The starting design was a 66-residue, three-helix minibinder against the small FeS subunit of nicotinate dehydrogenase. All structures and binding effects described here were computed, and none was measured.

Target sequence: MILHFILNGEEKTMEVPGEKRLLDFIREDLHLTGTKEGCGEGECGACTVILNGQAIHSCLTVAGQLEGSELLTIEGLEKNGEMDAIQKAFIKKSAIQCGFCTSGMVMSAKALLLHNPTPTQEEIKRAIAGNICRCSGYREIKDAIQEAAESGMGGAT

Starting design: GYSEEVERRMYENNKRFYAGFEDPEEALKFYIRITRRRIKEKPKNREFYEAKLRVLERILREVRAQ

Folding the sequences together gives this model.
Amino acid sequence: MILHFILNGEEKTMEVPGEKRLLDFIREDLHLTGTKEGCGEGECGACTVILNGQAIHSCLTVAGQLEGSELLTIEGLEKNGEMDAIQKAFIKKSAIQCGFCTSGMVMSAKALLLHNPTPTQEEIKRAIAGNICRCSGYREIKDAIQEAAESGMGGAT
Amino acid sequence: GYSEEVERRMYENNKRFYAGFEDPEEALKFYIRITRRRIKEKPKNREFYEAKLRVLERILREVRAQ
């Protein structure tokens, strides 16, 4: 099928099998490898992207869902050579140890702050509950999300 | 703008997307606000976002009528 969608702020028209996994389309056809496959079953969150402002598991989503939609991946968070406030906060709070799980955590955090720019600690915990990271401490991740929220720029798109 | 066929496919896909929410009205209202902001801030994509806004507002009216 022919898909018409926004990818990281840029309009795209592409032909793809509508039943192809969104994760595979992102990595194989769009060549955006920052989105990772962990479990492939929606349990670890490594594949998290933002579709129409919502955090979703790209390993459980079909590419056909892109029709008339906006897709934001980790590569799309940097604008004009400047990292997103969430990425900056993750670095500042030492929440990045390896890159494998961090992209999914950052995307879950971004989706939260788009919807709720002043989240409580409980809301932060819930937003990342679907993301497993063995490399970083969850305290550092939560602190980073809180700092990005307090900056007032965490929900910027 | 967008052809009637492209906008119709956009409507059908977005309708299915929002049907999966426990509170579709809240999700639609949120993204309508985002889409209106995009129209103002992203002029190179304005035709896409104007079509999307028409689609989302139609779906919101249908959800409210149920």

Helix 1 lay along the target's Gln65, Glu67 and Gly68, with its Phe17 against target Leu51, Asn52 and Gln54. Helix 2 reached target Glu70, Leu114 and His115. From helix 3, Phe48 and Tyr49 rested on a patch formed by the target's Phe5–Ile6 strand and Gly68–Glu70 loop.

## Step 1: R38L

By the model's reckoning, the R38L variant was about as good a binder as its parent, the starting design. Arg38, on binder helix 2, had formed a salt bridge with target Glu70 and a hydrogen bond to target Thr157. Leucine only grazed both. New contacts from binder Phe30, Ile34 and Arg37 may have compensated, or the salt bridge may have been worth little. The mutation was not kept.

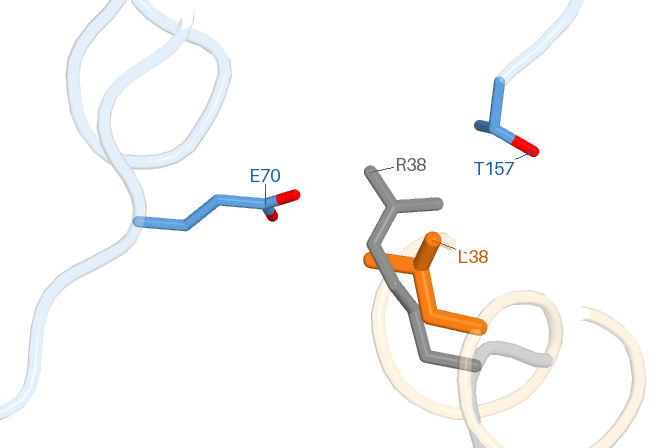
R38L, with the old side chain in gray, the new one in orange, and target Glu70 and Thr157 in blue. These views use one predicted model apiece and draw its polar contacts as dashes; the text follows the consensus of the predictions, so the two can differ.

## Step 2: F48H

Mutation F48H was flagged for a large drop in predicted affinity. Binder Phe48 had nestled against target Phe5, Ile6, Gly68 and Ser69, whereas the histidine variant could not be placed reliably. A smaller, more polar ring probably suited this largely nonpolar patch poorly. Phe48 stayed.

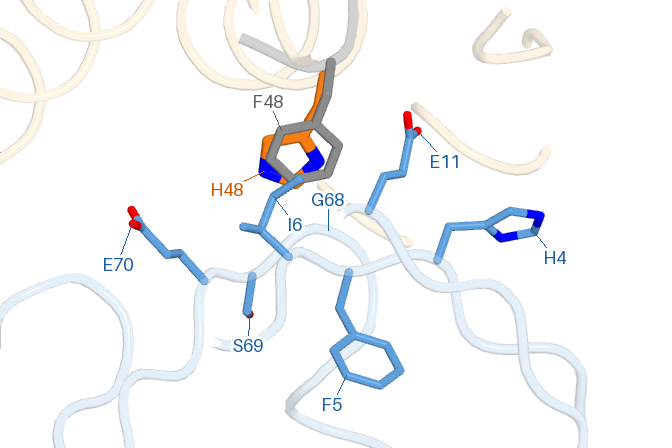
F48H beside target Phe5, Ile6, Gly68, Ser69 and their neighbours.

## Step 3: F30R

For the F30R variant, the predicted strength of binding grew. On binder helix 2, Phe30 had leaned on target Leu114 and His115. Arginine kept only the His115 contact, while binder Tyr31 gained packing against target Glu70. A long arginine side chain can lie against a histidine ring, but these small shifts did not clearly explain the gain. F30R became the parent.

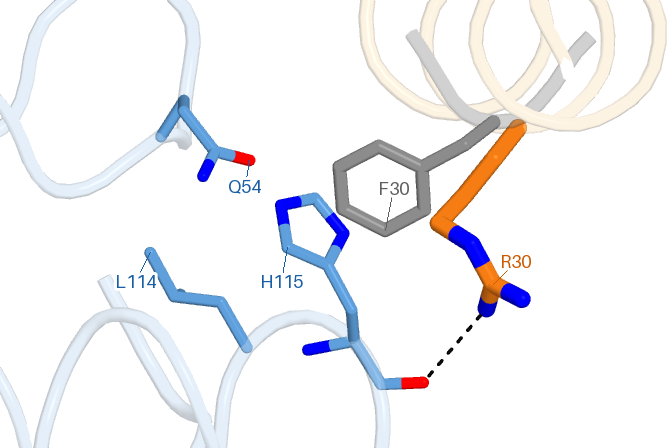
F30R with target Gln54, Leu114 and His115.

## Step 4: K44E

The model rated K44E a weaker binder than the parent. In that parent, the binder's loop residue Lys44 only brushed target Gly9. Glutamate made no lasting contact, and binder Arg38 lost its hydrogen bond to target Thr157. Lys44 had paired with target Glu10 in the starting design, so repulsion from that acidic stretch was a plausible cause. Lysine was retained.

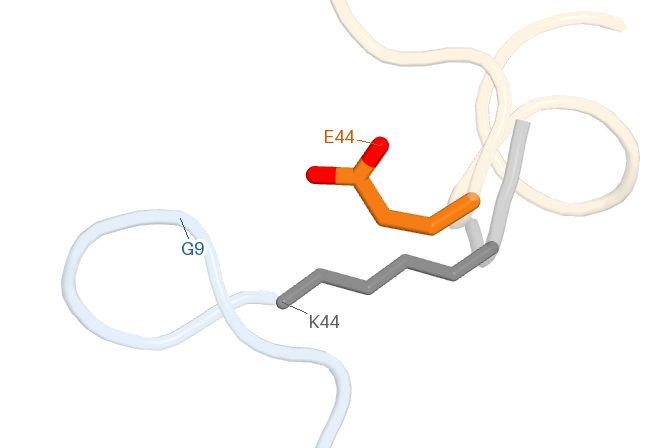
K44E near target Gly9.

## Step 5: F17T

Mutation F17T sent predicted affinity sharply down. Phe17, on binder helix 1, had covered target Leu51, Asn52 and Gln54, and with threonine no dependable binding arrangement emerged. The short, branched side chain probably could not span the same surface, and it is also less favourable in a helix. The parent was unchanged.

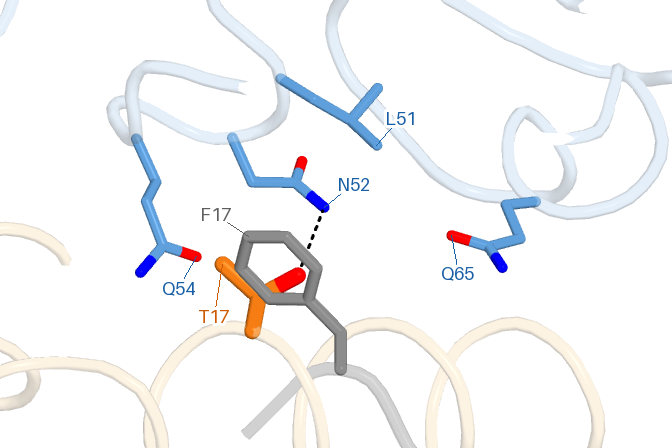
F17T with target Leu51, Asn52, Gln54 and Gln65.

## Step 6: Y2Q

For the Y2Q variant, the computed strength of binding shrank. Tyr2, near the binder's N-terminus, had hydrogen-bonded to target Glu11, but glutamine found no stable partner. Packing was also lost between binder Val6 and target His4, and between binder Tyr31 and target Glu70. The longer, more rigid tyrosine may have held this end of the binder in place, and it was retained.

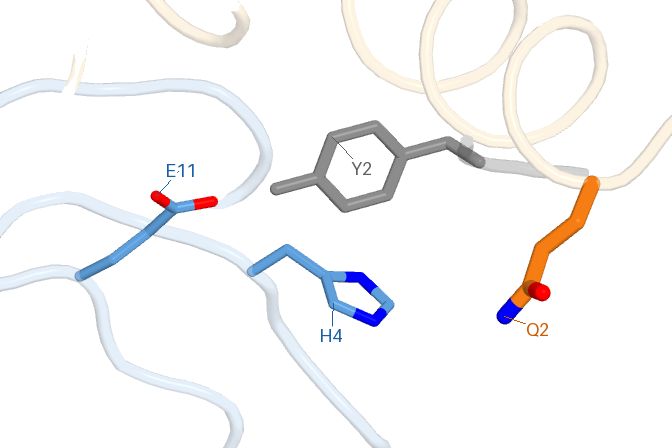
Y2Q beside target His4 and Glu11.

## Step 7: F48L

By the model's reckoning, F48L was a far weaker binder than the parent. The binder's phenyl ring had touched target Phe5, Ile6, Gly68 and Ser69, while the leucine variant gave no trustworthy bound structure. Since leucine is also hydrophobic, this suggested that the ring's size and flat shape mattered. The mutation was dropped.

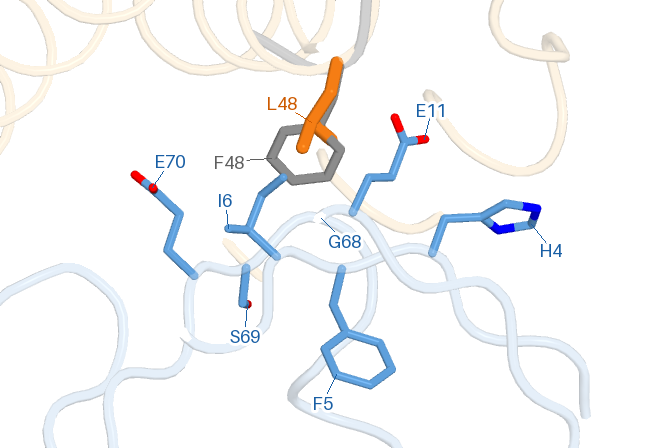
F48L laid onto the parent's pose, among target residues including Phe5, Ile6, Gly68 and Ser69.

## Step 8: F21L/E47R

The double mutation F21L/E47R was flagged for a rise in predicted affinity. In the binder loop after helix 1, Leu21 rested on target Gln54 as phenylalanine had. On binder helix 3, Glu47 had lacked a steady partner, whereas Arg47 formed a salt bridge with target Glu11. Better charge matching was a plausible explanation, but neither mutation was tried alone, so neither could take the credit. Both joined F30R in the new parent.

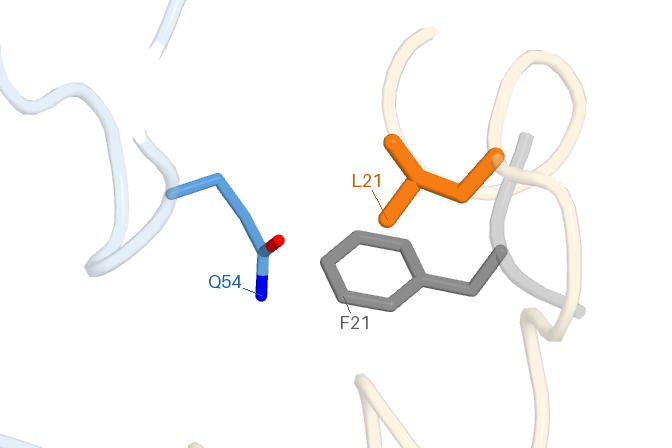
F21L beside target Gln54.

## Step 9: I34F

For the I34F variant, the modelled strength of binding shrank greatly. Ile34, on binder helix 2, had only skimmed target His115, while phenylalanine pressed against target Asn52, Gly53, Glu70 and His115. Binder Tyr31 and Arg37 also gained contacts. On helix 1, however, Arg9 lost its hydrogen bond to the backbone of target Ile2, and Asn13 lost packing and a backbone hydrogen bond with target Gln65. The added bulk may have levered helix 1 out of place. Ile34 stayed.

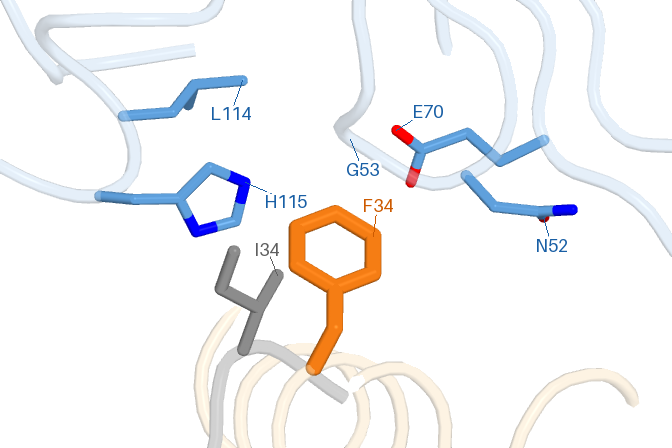
I34F with target Asn52, Gly53, Glu70, Leu114 and His115.

## Step 10: R38E

The model judged R38E a weaker binder than the parent. Binder Arg38 had bridged to target Glu70 and hydrogen-bonded to target Thr157, while glutamate scarcely reached the latter. Leucine had given up the same bonds at no evident cost in step 1, so the likelier problem was a negative charge placed near target Glu70. The mutation was not carried forward.

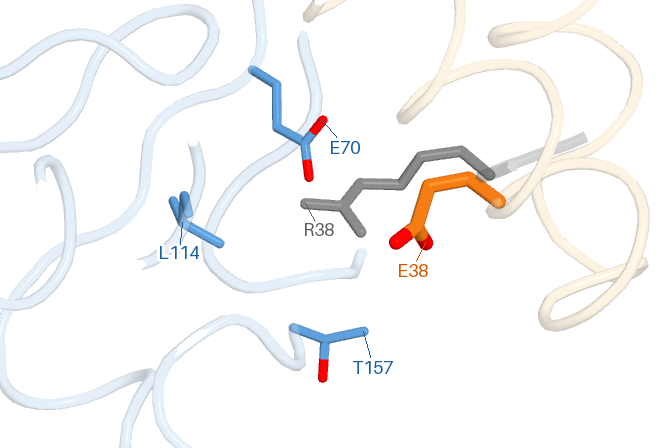
R38E with target Glu70, Leu114 and Thr157.

## Step 11: F48L

Mutation F48L, now made on the parent carrying F21L/E47R, again sent predicted affinity far down. The packing of binder Phe48 across the target's strand and loop gave way to a complex that could not be modelled with confidence. The neighbouring salt bridge from binder Arg47 evidently did not make up for the missing ring. The parent stood.

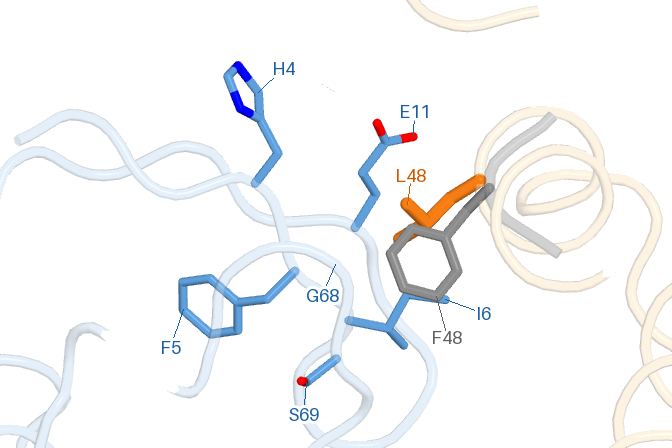
F48L near target His4, Phe5, Ile6, Glu11, Gly68 and Ser69.

## Step 12: F48Y

For the F48Y variant, the expected strength of binding fell steeply. Binder Tyr48 still lay against target Phe5, Ile6 and Gly68. It traded packing on target Ser69 for packing on Glu11, and hydrogen-bonded to the target backbone at Gly68 and Ser69. Binder Tyr2 lost contact with target His4. The contacts alone did not explain so large a loss, though stripping water from the hydroxyl and fitting it in may have cost more than its bonds returned. Phe48 was kept.

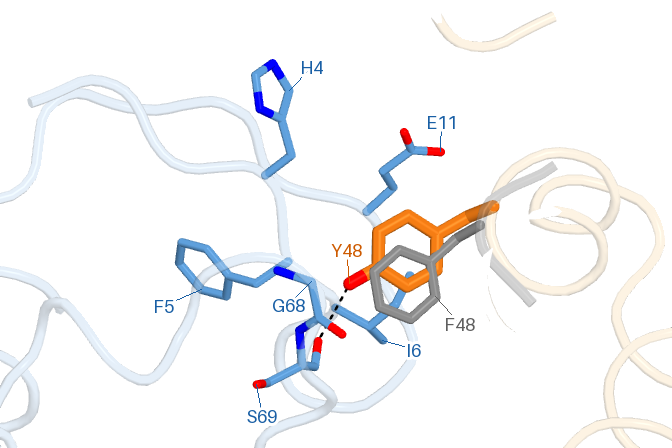
F48Y with target His4, Phe5, Ile6, Glu11, Gly68 and Ser69.

## Step 13: N13L

By the model's reckoning, N13L bound far more weakly than the parent. On binder helix 1, the Asn13 side chain had hydrogen-bonded to the backbone of target Gln65 and Glu67 and packed against both. Leucine kept only a main-chain bond to Gln65 and packing on Glu67. Binder Lys44 also lost its salt bridge with target Glu10. Leucine is of roughly similar size but has no amide, which pointed to the lost side-chain bonds as the cause. Asn13 stayed.

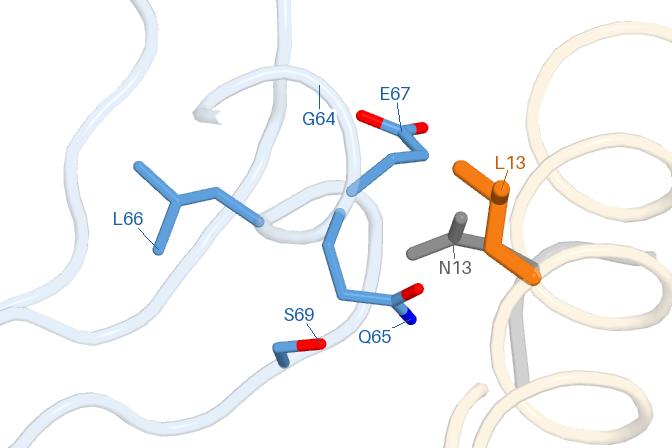
N13L with target Gly64, Gln65, Leu66, Glu67 and Ser69.

## Step 14: R30F

Mutation R30F moved predicted affinity up. Binder Arg30 had touched only target His115, and the restored phenylalanine reached Leu114 as well. Binder Arg37 gained a hydrogen bond to target Thr157, while binder Phe17 lost contact with target Gln65. Extra nonpolar packing may have helped, yet the opposite swap had been favoured in step 3, before F21L/E47R. The contacts did not resolve whether this reflected the changed background or uncertainty in the predictions. This variant became the parent.

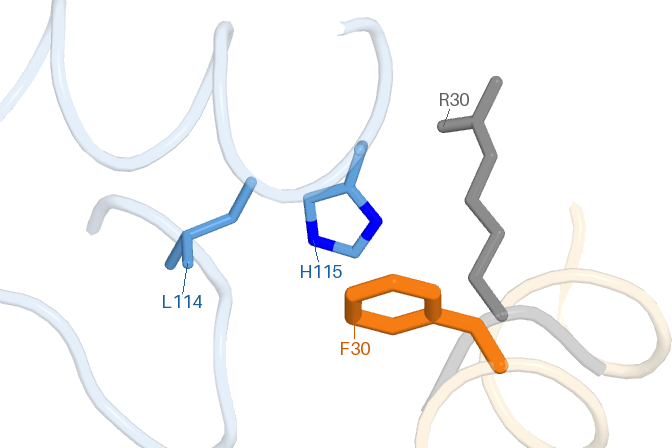
R30F beside target Leu114 and His115.

## Step 15: F48E

For the F48E variant, the predicted strength of binding shrank drastically. Where binder Phe48 had covered target Phe5, Ile6, Gly68 and Ser69, glutamate yielded no reliable placement. A carboxylate would probably be costly to bury there, especially with target Glu11 and Glu70 nearby. The mutation was dropped.

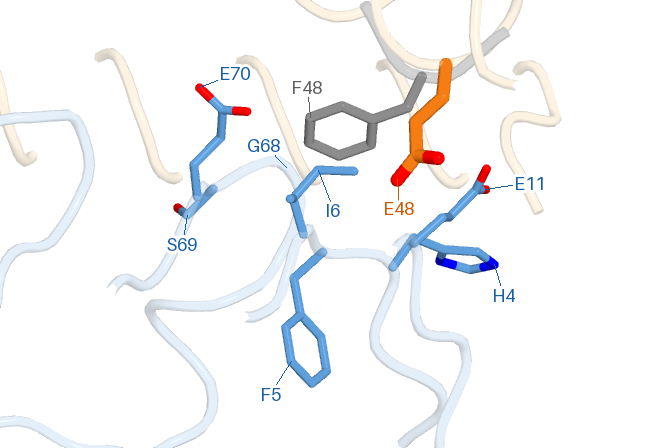
F48E laid onto the parent's pose, with target residues including Phe5, Ile6, Glu11 and Glu70.

## Step 16: R9H

The model rated R9H a much weaker binder than the parent. Arg9, on binder helix 1, had packed against target Glu67, formed a salt bridge with it, and hydrogen-bonded to the backbone of target Ile2. Histidine kept only the packing, although binder Phe17 regained contact with target Gln65. Shorter and mostly uncharged, histidine probably could not link the two target segments. Arg9 was retained.

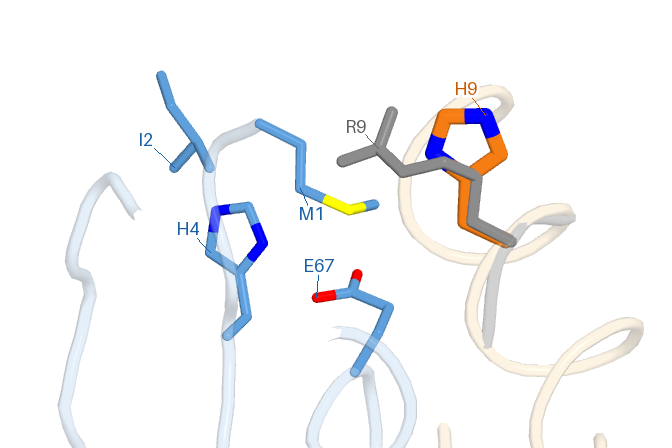
R9H with target Met1, Ile2, His4 and Glu67.

## Step 17: N45H/F48Y

The double mutation N45H/F48Y was flagged for a drop in predicted affinity. The binder's loop residue Asn45 had touched target Ile6 and hydrogen-bonded to the backbone of target Gly9. His45 instead packed against and hydrogen-bonded to target Glu10 and Glu11. Binder Tyr48 packed as in step 12, but bonded only to the backbone of target Ser69. Binder Arg9 switched its hydrogen bond from target Ile2 to His4, which binder Tyr2 no longer touched.

The loss was milder than with F48Y alone, but the parents differed, so partial compensation by His45 remained only a possibility. Neither mutation was kept.

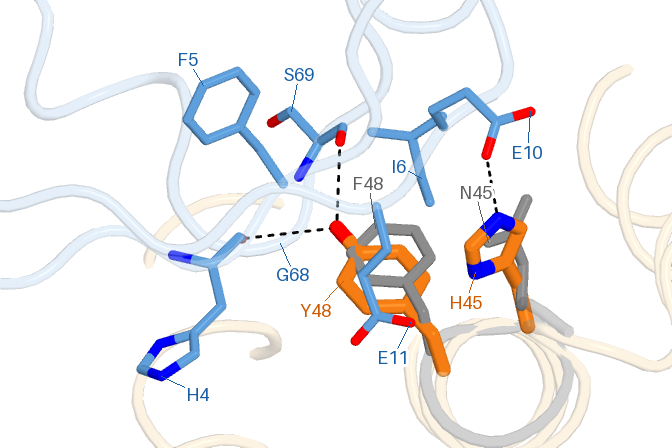
N45H/F48Y with target residues including Ile6, Glu10, Glu11, Gly68 and Ser69.

## Final design

The best design was the parent from step 14, predicted to bind far better than the start and modelled with a confident interface. With position 30 back at phenylalanine, its only net changes were F21L/E47R.

Final sequence: GYSEEVERRMYENNKRFYAGLEDPEEALKFYIRITRRRIKEKPKNRRFYEAKLRVLERILREVRAQ

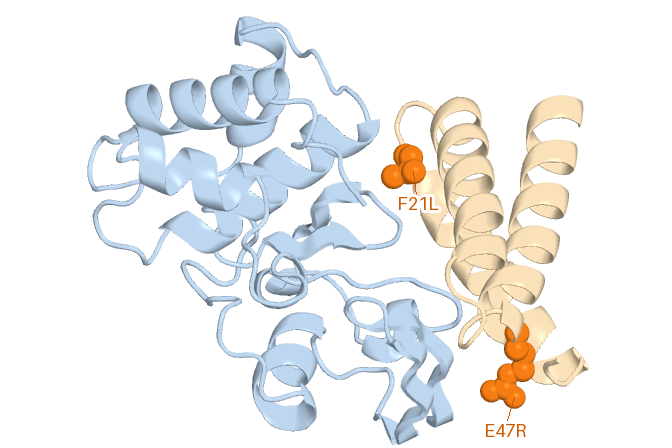
The whole final complex, with the target in pale blue, the binder in pale orange, and binder Leu21 and Arg47 as orange spheres.

## What the target wants from a binder

The predictions favoured two phenylalanine anchors on the binder. Phe48 sat on target Phe5, Ile6, Gly68 and Ser69, where histidine, leucine, glutamate and even tyrosine fared much worse. Phe17 covered target Leu51, Asn52 and Gln54, though only threonine was tried against it.

They also favoured specific polar groups: an asparagine amide at binder position 13 for the backbone of target Gln65 and Glu67, a long, positive arginine at 9 for target Glu67 and Ile2, and, less strongly, tyrosine at 2 for target Glu11. Binder Lys44 and Arg47 complemented target Glu10 and Glu11, although Arg47 was assessed only together with Leu21. Binder position 30 accepted phenylalanine or arginine, with phenylalanine preferred in the final background, and position 38 tolerated leucine.

The predictions argued against acidic residues at binder positions 38, 44 and 48, against a bulky ring at 34, and against gaining new contacts at the expense of the hydrogen bonds along helix 1.